Nanobody variants against the TNase-like domain of Schizosaccharomyces pombe Staphylococcal nuclease domain-containing protein 1

Target sequence: RKLSVIIENVISGSRFRCFCPKENCYFMFACAGIRTPRTARNDQEKGEPFAEESLSLAKSLLQHDAQVEILSVDNNGCFLGDIYVNHDTNFALKLLSQGLAWCQGYASQSNVQYSQYHDTEAAAKEQKVGMWHD

Starting nanobody, numbered sequentially along the chain: EVQLVESGGGLVQPGGSLTLSCAASGFTFSRLIMAWYRQAPGKKRELVAYIMPRGSAGYMKSVKGRFTISRDNAKNSVYLQMNSLRAEDTAVYYCAAYILRDNAAYWGQGTLVTVSS

Predicted complex (target, then binder):
Amino acid sequence: RKLSVIIENVISGSRFRCFCPKENCYFMFACAGIRTPRTARNDQEKGEPFAEESLSLAKSLLQHDAQVEILSVDNNGCFLGDIYVNHDTNFALKLLSQGLAWCQGYASQSNVQYSQYHDTEAAAKEQKVGMWHD
Amino acid sequence: EVQLVESGGGLVQPGGSLTLSCAASGFTFSRLIMAWYRQAPGKKRELVAYIMPRGSAGYMKSVKGRFTISRDNAKNSVYLQMNSLRAEDTAVYYCAAYILRDNAAYWGQGTLVTVSS
């Protein structure tokens, strides 16, 4: 079941602070089944390669309506699931297709949806896009 | 501070039903996202169901259609109605509250549900 949300903040390429008007509440949300490169947390730390590119793509969602489907919640109270933009475009697949994320966690589970994530990642690797360029 | 107290666990036969209750005390129950988790022996704690402040709910696949989460904001309580219970539902069930300001989940003590002949 999808919830309509507004993206209030972008924490990383795959993590967001969402507002749900119907429920009048905020929550943290992360894309299930993928990871994005980690950004630097301060001036003394280097971020991972392509972290800023992943973040920039995710920032395109700011102030836009989106839909989320919540699949689980982690121990820190962050909801995990799928986020859809522009009439059902799965954002995790968009990241994977551009080599700005990789499959991890829930994508290793026995779920038909994960075959598409793996296929998308494999195609990005074969085409050497994003982080796969070498 | 949020305090969560679960009750209603016990021994039940396969196919039976049980209602879990969680009483919350704290600042603003009506604004909290509430959930039930469970932990079977040797397994990681897993989300069973969640309920948003105004009643939107979600369920893990294995319990959808058998379990119903609900809340009564006037009584600061959340409930889990469990029907058609199976042996694999045996676990300690935990009530959880999510407080965004703390970026943390808060947990009750747990209540044991045993489904056995």

All structures and outcomes below were predicted computationally, and no binding was measured.

1. The first mutant changed the nanobody's methionine 52 to lysine, arginine 54 to asparagine, serine 56 to arginine and alanine 104 to threonine. The first three, in CDR2, all contacted target Glu23, with Met52 also against target Phe27; Ala104 in CDR3 grazed target Asn76. Predicted binding was much weaker. No reliable complex emerged, and the loss could not be assigned to one substitution.

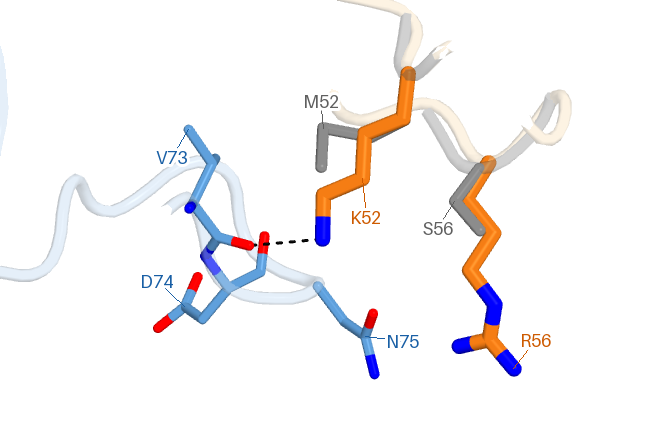
Methionine 52 to lysine and serine 56 to arginine, with the old binder laid onto the new pose: old side chains gray, new ones orange, and target Val73, Asp74 and Asn75 blue. These views use one predicted model apiece and draw its polar contacts as dashes; the description keeps to bonds found in a majority of the models.

2. Arginine 54 to asparagine was tried alone. Arg54 had hydrogen-bonded to the backbone of target Lys22 and lain against target Glu23, to which its own backbone also bonded. The result was a large predicted loss. The model could not place the nanobody with confidence, suggesting that this parent sequence relied on contacts the shorter asparagine could not maintain.

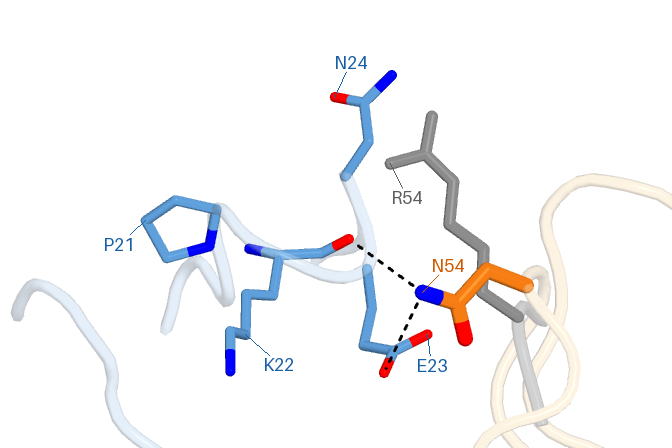
Arginine 54 to asparagine, beside target Pro21, Lys22, Glu23 and Asn24.

3. This mutant combined arginine 31 to tyrosine, serine 56 to arginine and asparagine 103 to glutamate. Arg31 in CDR1 had no consistent partner, Ser56 hydrogen-bonded to target Glu23, and Asn103 brushed target Met28 and Asn76. The modelled interaction got much stronger, and this became the parent sequence. Arg56 kept a backbone bond to Glu23, bonded to the backbone of target Arg1 and reached target Leu3. Tyr31 and Glu103 made only marginal contacts, so the longer side chain at 56 was a plausible cause, though not isolated.

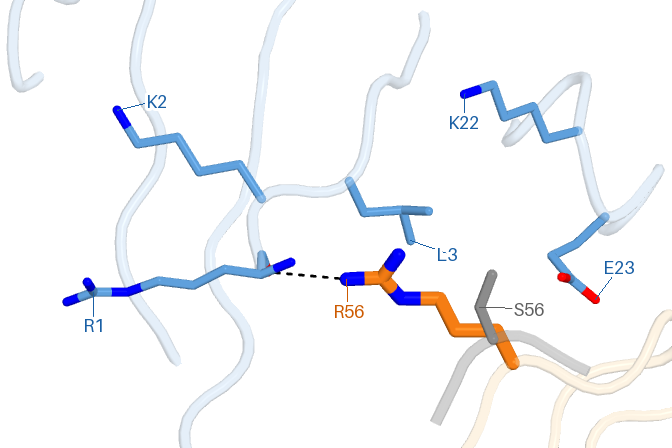
Serine 56 to arginine, with target Arg1, Leu3 and Glu23.

4. The substitutions were isoleucine 33 to leucine, proline 53 to tryptophan, arginine 56 to lysine and leucine 100 to phenylalanine. On the target, Ile33 had touched Cys25, Phe27 and Phe79; Pro53 met Cys25; Arg56 met Arg1, Leu3 and Glu23; and Leu100 covered Arg17, Tyr26, Phe27 and Met28. By the model, the mutant was far less likely to bind. Its placement was uncertain; bulkier or differently branched side chains may have spoiled the hydrophobic fit.

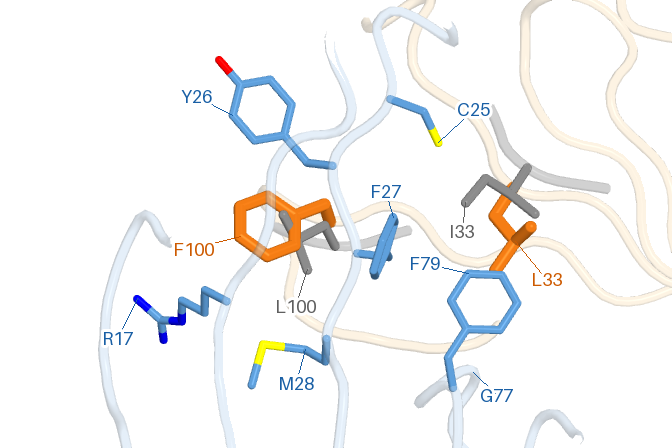
Leucine 100 to phenylalanine and isoleucine 33 to leucine, around target Arg17, Cys25, Phe27 and Phe79.

5. Leucine 100 to tyrosine altered only the residue covering target Arg17, Tyr26, Phe27 and Met28. Predicted binding was essentially unchanged, and the parent sequence stayed. Tyr100 added a hydrogen bond to Arg17 but gave up Met28, while the nanobody's Arg54 lost its bond to target Lys22. These changes may have cancelled out.

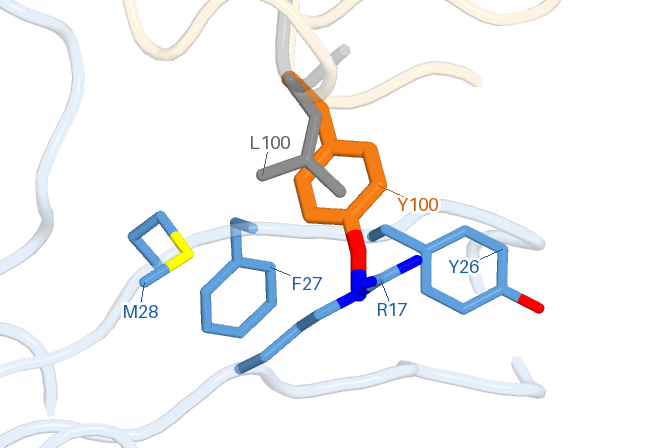
Leucine 100 to tyrosine, with target Arg17, Tyr26, Phe27 and Met28.

6. Next came tyrosine 50 to valine, arginine 54 to histidine and leucine 100 to methionine. Tyr50 had rested on target Ile70, Val73 and Phe79, Arg54 held target Lys22 and Glu23, and Leu100 covered the patch around target Tyr26. A large predicted loss followed, with no dependable binding mode. Valine may have been too small to replace the aromatic ring, although the other substitutions could also have been responsible.

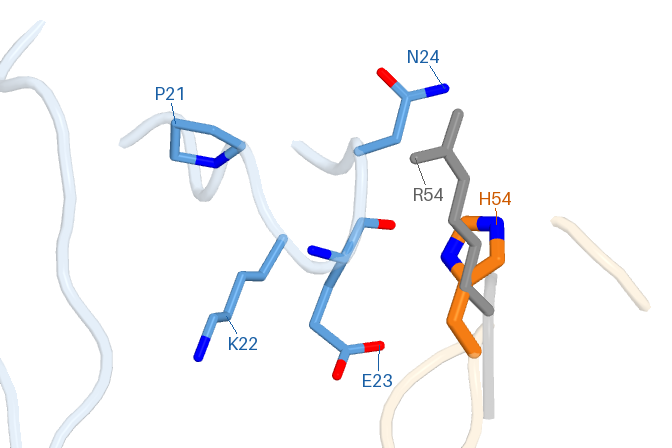
Arginine 54 to histidine, near target Pro21 through Asn24.

7. This mutant carried arginine 56 to tyrosine, glutamate 103 to asparagine and alanine 105 to leucine. Arg56 had engaged target Arg1, Leu3 and Glu23; Glu103 skimmed target Asn76, and Ala105 both Asn75 and Asn76. Expected affinity was about the same, so nothing was carried forward. Tyr56 kept the same partners and Leu105 settled against target Asn76 and Gly77. The nanobody's Tyr98, however, lost contact with target Val73, Gly77 and Phe79, possibly offsetting any benefit.

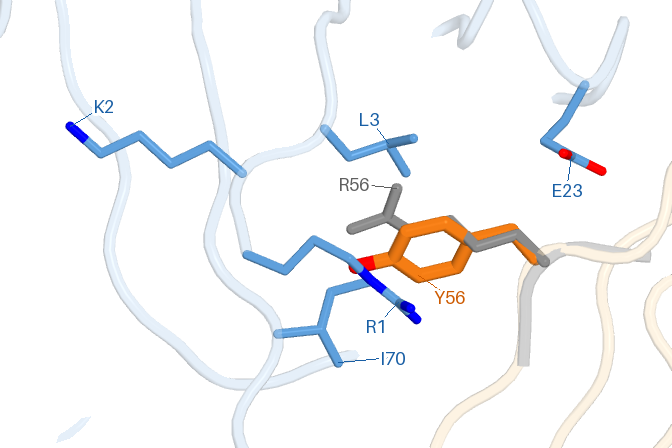
Arginine 56 to tyrosine, with target Arg1, Leu3, Glu23 and Ile70.

8. Arginine 56 to tyrosine, glutamate 103 to asparagine and alanine 105 to leucine were repeated, now with tyrosine 31 to arginine. Tyr31 had only grazed target Cys25. Predicted binding was slightly stronger, making this the parent sequence. Tyr56 lay against target Leu3 and Glu23, and Leu105 against target Asn75, Asn76 and Gly77. Only position 31 differed from mutant 7, suggesting a small preference for arginine that its faint contacts with target Asn24 and Cys25 did not explain.

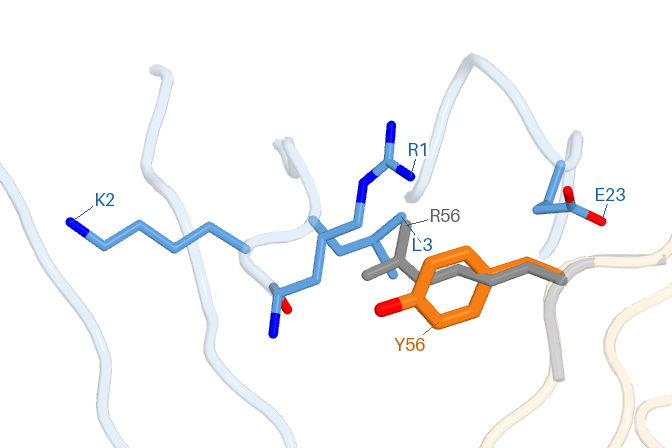
Arginine 56 to tyrosine, with target Arg1, Lys2, Leu3 and Glu23.

9. The substitutions were arginine 54 to glycine, tyrosine 56 to serine, leucine 100 to tyrosine and leucine 105 to aspartate. Arg54 and Tyr56 had both engaged target Glu23, Leu100 met target Arg17, Tyr26 and Met28, and Leu105 covered target Asn75 through Gly77. The combination was expected to reduce affinity sharply. No trustworthy complex was obtained, perhaps because side-chain packing was removed from CDR2 and CDR3 together.

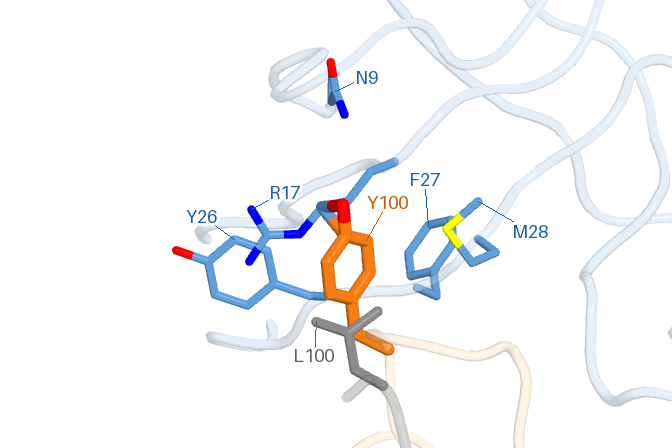
Leucine 100 to tyrosine, among target Asn9, Arg17, Tyr26, Phe27 and Met28.

10. Methionine 34 to phenylalanine was combined with arginine 54 to glycine and tyrosine 98 to leucine. Met34 had no regular target contact, Arg54 held target Lys22 and Glu23, and Tyr98 touched target Gly77. The modelled interaction held level, and the parent sequence was retained. Gly54 preserved the backbone bond to Glu23, Leu98 reached target Gly77 and Phe79, and Phe34 found no steady partner. The nanobody's Lys61 also bonded to target Gln109. Arg54 thus seemed dispensable here, possibly because other contacts compensated.

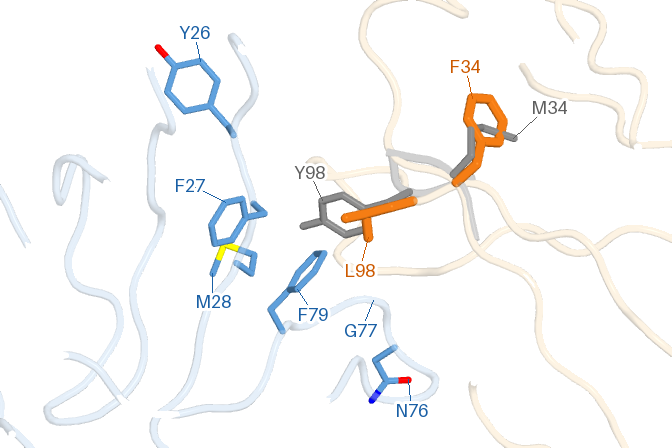
Tyrosine 98 to leucine and methionine 34 to phenylalanine, with target Phe27, Gly77 and Phe79.

11. This mutant had arginine 54 to asparagine, glycine 55 to tyrosine and tyrosine 98 to asparagine. The backbones of Arg54 and Gly55 had bonded to target Glu23, and Tyr98 touched target Gly77. Predicted binding was weaker. Both backbone bonds survived, Tyr55 met target Lys22 and Glu23, and Asn98 bonded to the Gly77 backbone. Losing the bond from Arg54 to Lys22, or the backbone freedom of glycine, may have outweighed these additions.

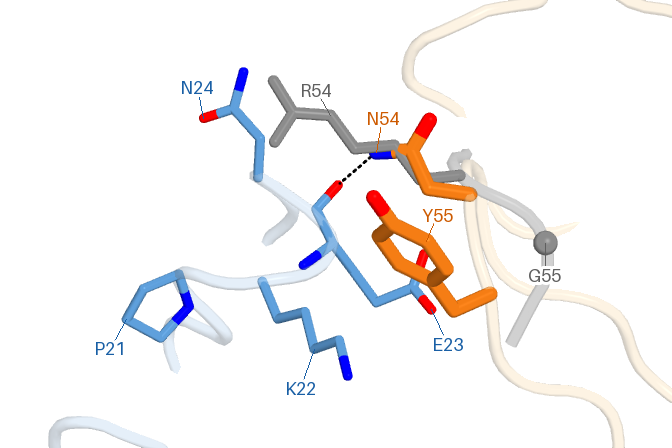
Arginine 54 to asparagine and glycine 55 to tyrosine, beside target Pro21 through Asn24.

12. Isoleucine 33 to leucine, tyrosine 50 to methionine, arginine 54 to glutamine and tyrosine 56 to lysine were made together. Ile33 and Tyr50 had shared the hydrophobic surface around target Phe79, while Arg54 and Tyr56 engaged target Glu23. The modelled interaction got far weaker. No well-defined complex remained, which left the cause unresolved.

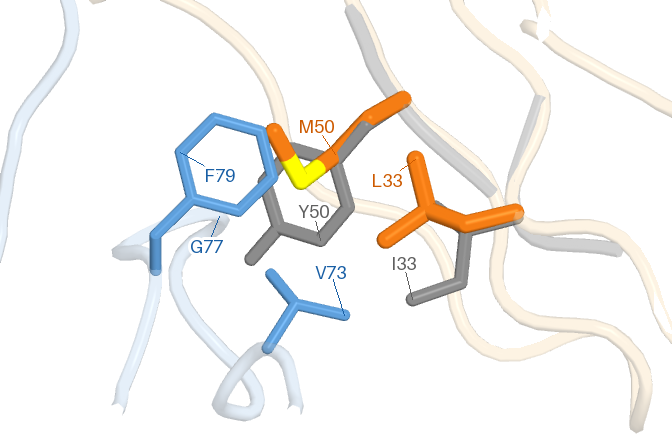
Tyrosine 50 to methionine and isoleucine 33 to leucine, with the old binder laid onto the new pose near target Val73, Gly77 and Phe79.

13. Tyrosine 98 to valine replaced the CDR3 ring resting on target Gly77. There was a slight predicted gain, and the mutant became the parent sequence. Val98 hardly reached Gly77, but the nanobody's Leu100 regained contact with target Phe27. A smaller nonpolar residue may have let the loop settle more comfortably.

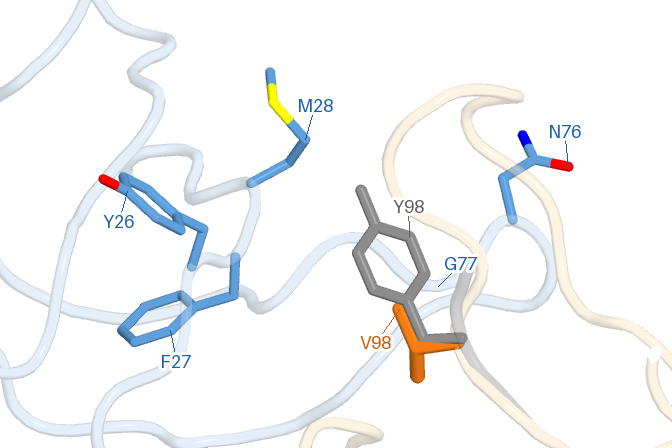
Tyrosine 98 to valine, with target Tyr26, Phe27, Met28, Asn76 and Gly77.

14. Valine 98 to histidine changed the same position, which had only a light contact with target Gly77. By the model, this mutant was less likely to bind, and valine was kept. His98 bonded to the Gly77 backbone and touched target Phe79. As with Asn98 earlier, the new hydrogen bond may not have repaid the cost of removing water from a polar side chain.

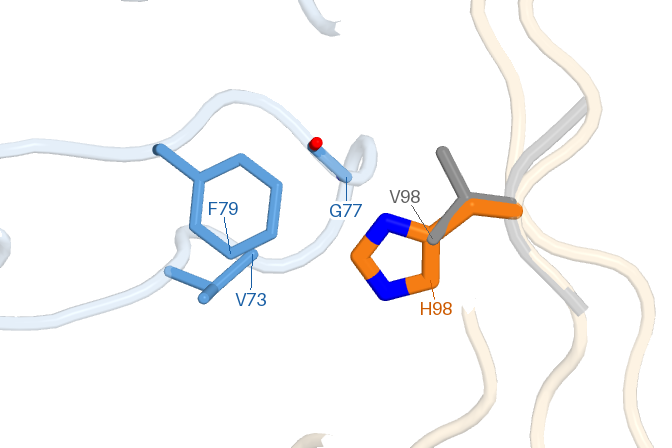
Valine 98 to histidine, with target Val73, Gly77 and Phe79.

The best design was mutant 13, with much stronger predicted binding than the start. Its net substitutions were serine 56 to tyrosine, tyrosine 98 to valine and alanine 105 to leucine.

Final sequence: EVQLVESGGGLVQPGGSLTLSCAASGFTFSRLIMAWYRQAPGKKRELVAYIMPRGYAGYMKSVKGRFTISRDNAKNSVYLQMNSLRAEDTAVYYCAAVILRDNALYWGQGTLVTVSS

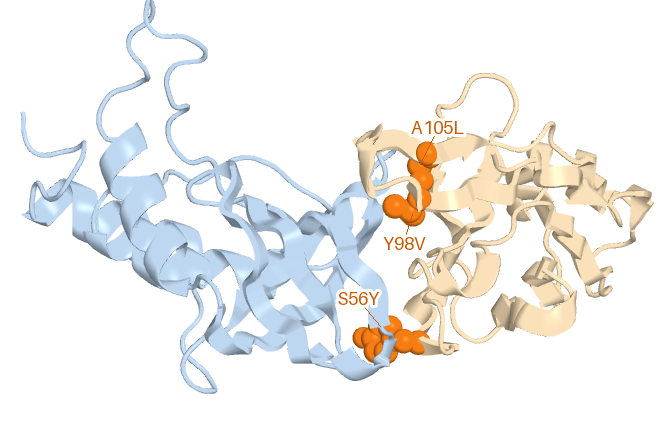
The final complex, with the target pale blue, the nanobody pale orange and side chains that differ from the start as orange spheres.

For this target, the predictions favored a hydrophobic center, with the nanobody's Ile33, Tyr50, Met52 and Pro53 covering target Cys25, Phe27, Ile70, Val73 and Phe79. Beside it, the backbone of nanobody positions 54 to 56 bonded to target Glu23. Arginine at 54 and glycine at 55 were the safest choices, with a large residue at 56, tyrosine or arginine, reaching target Leu3. In CDR3, the model favored a small nonpolar residue at 98, accepted leucine or tyrosine at 100 against target Arg17 and Tyr26, and accommodated leucine at 105 along target Asn75 to Gly77. It disfavored asparagine at 54 and histidine at 98. Every mutant that altered the hydrophobic center also showed a large predicted loss, though always alongside other substitutions.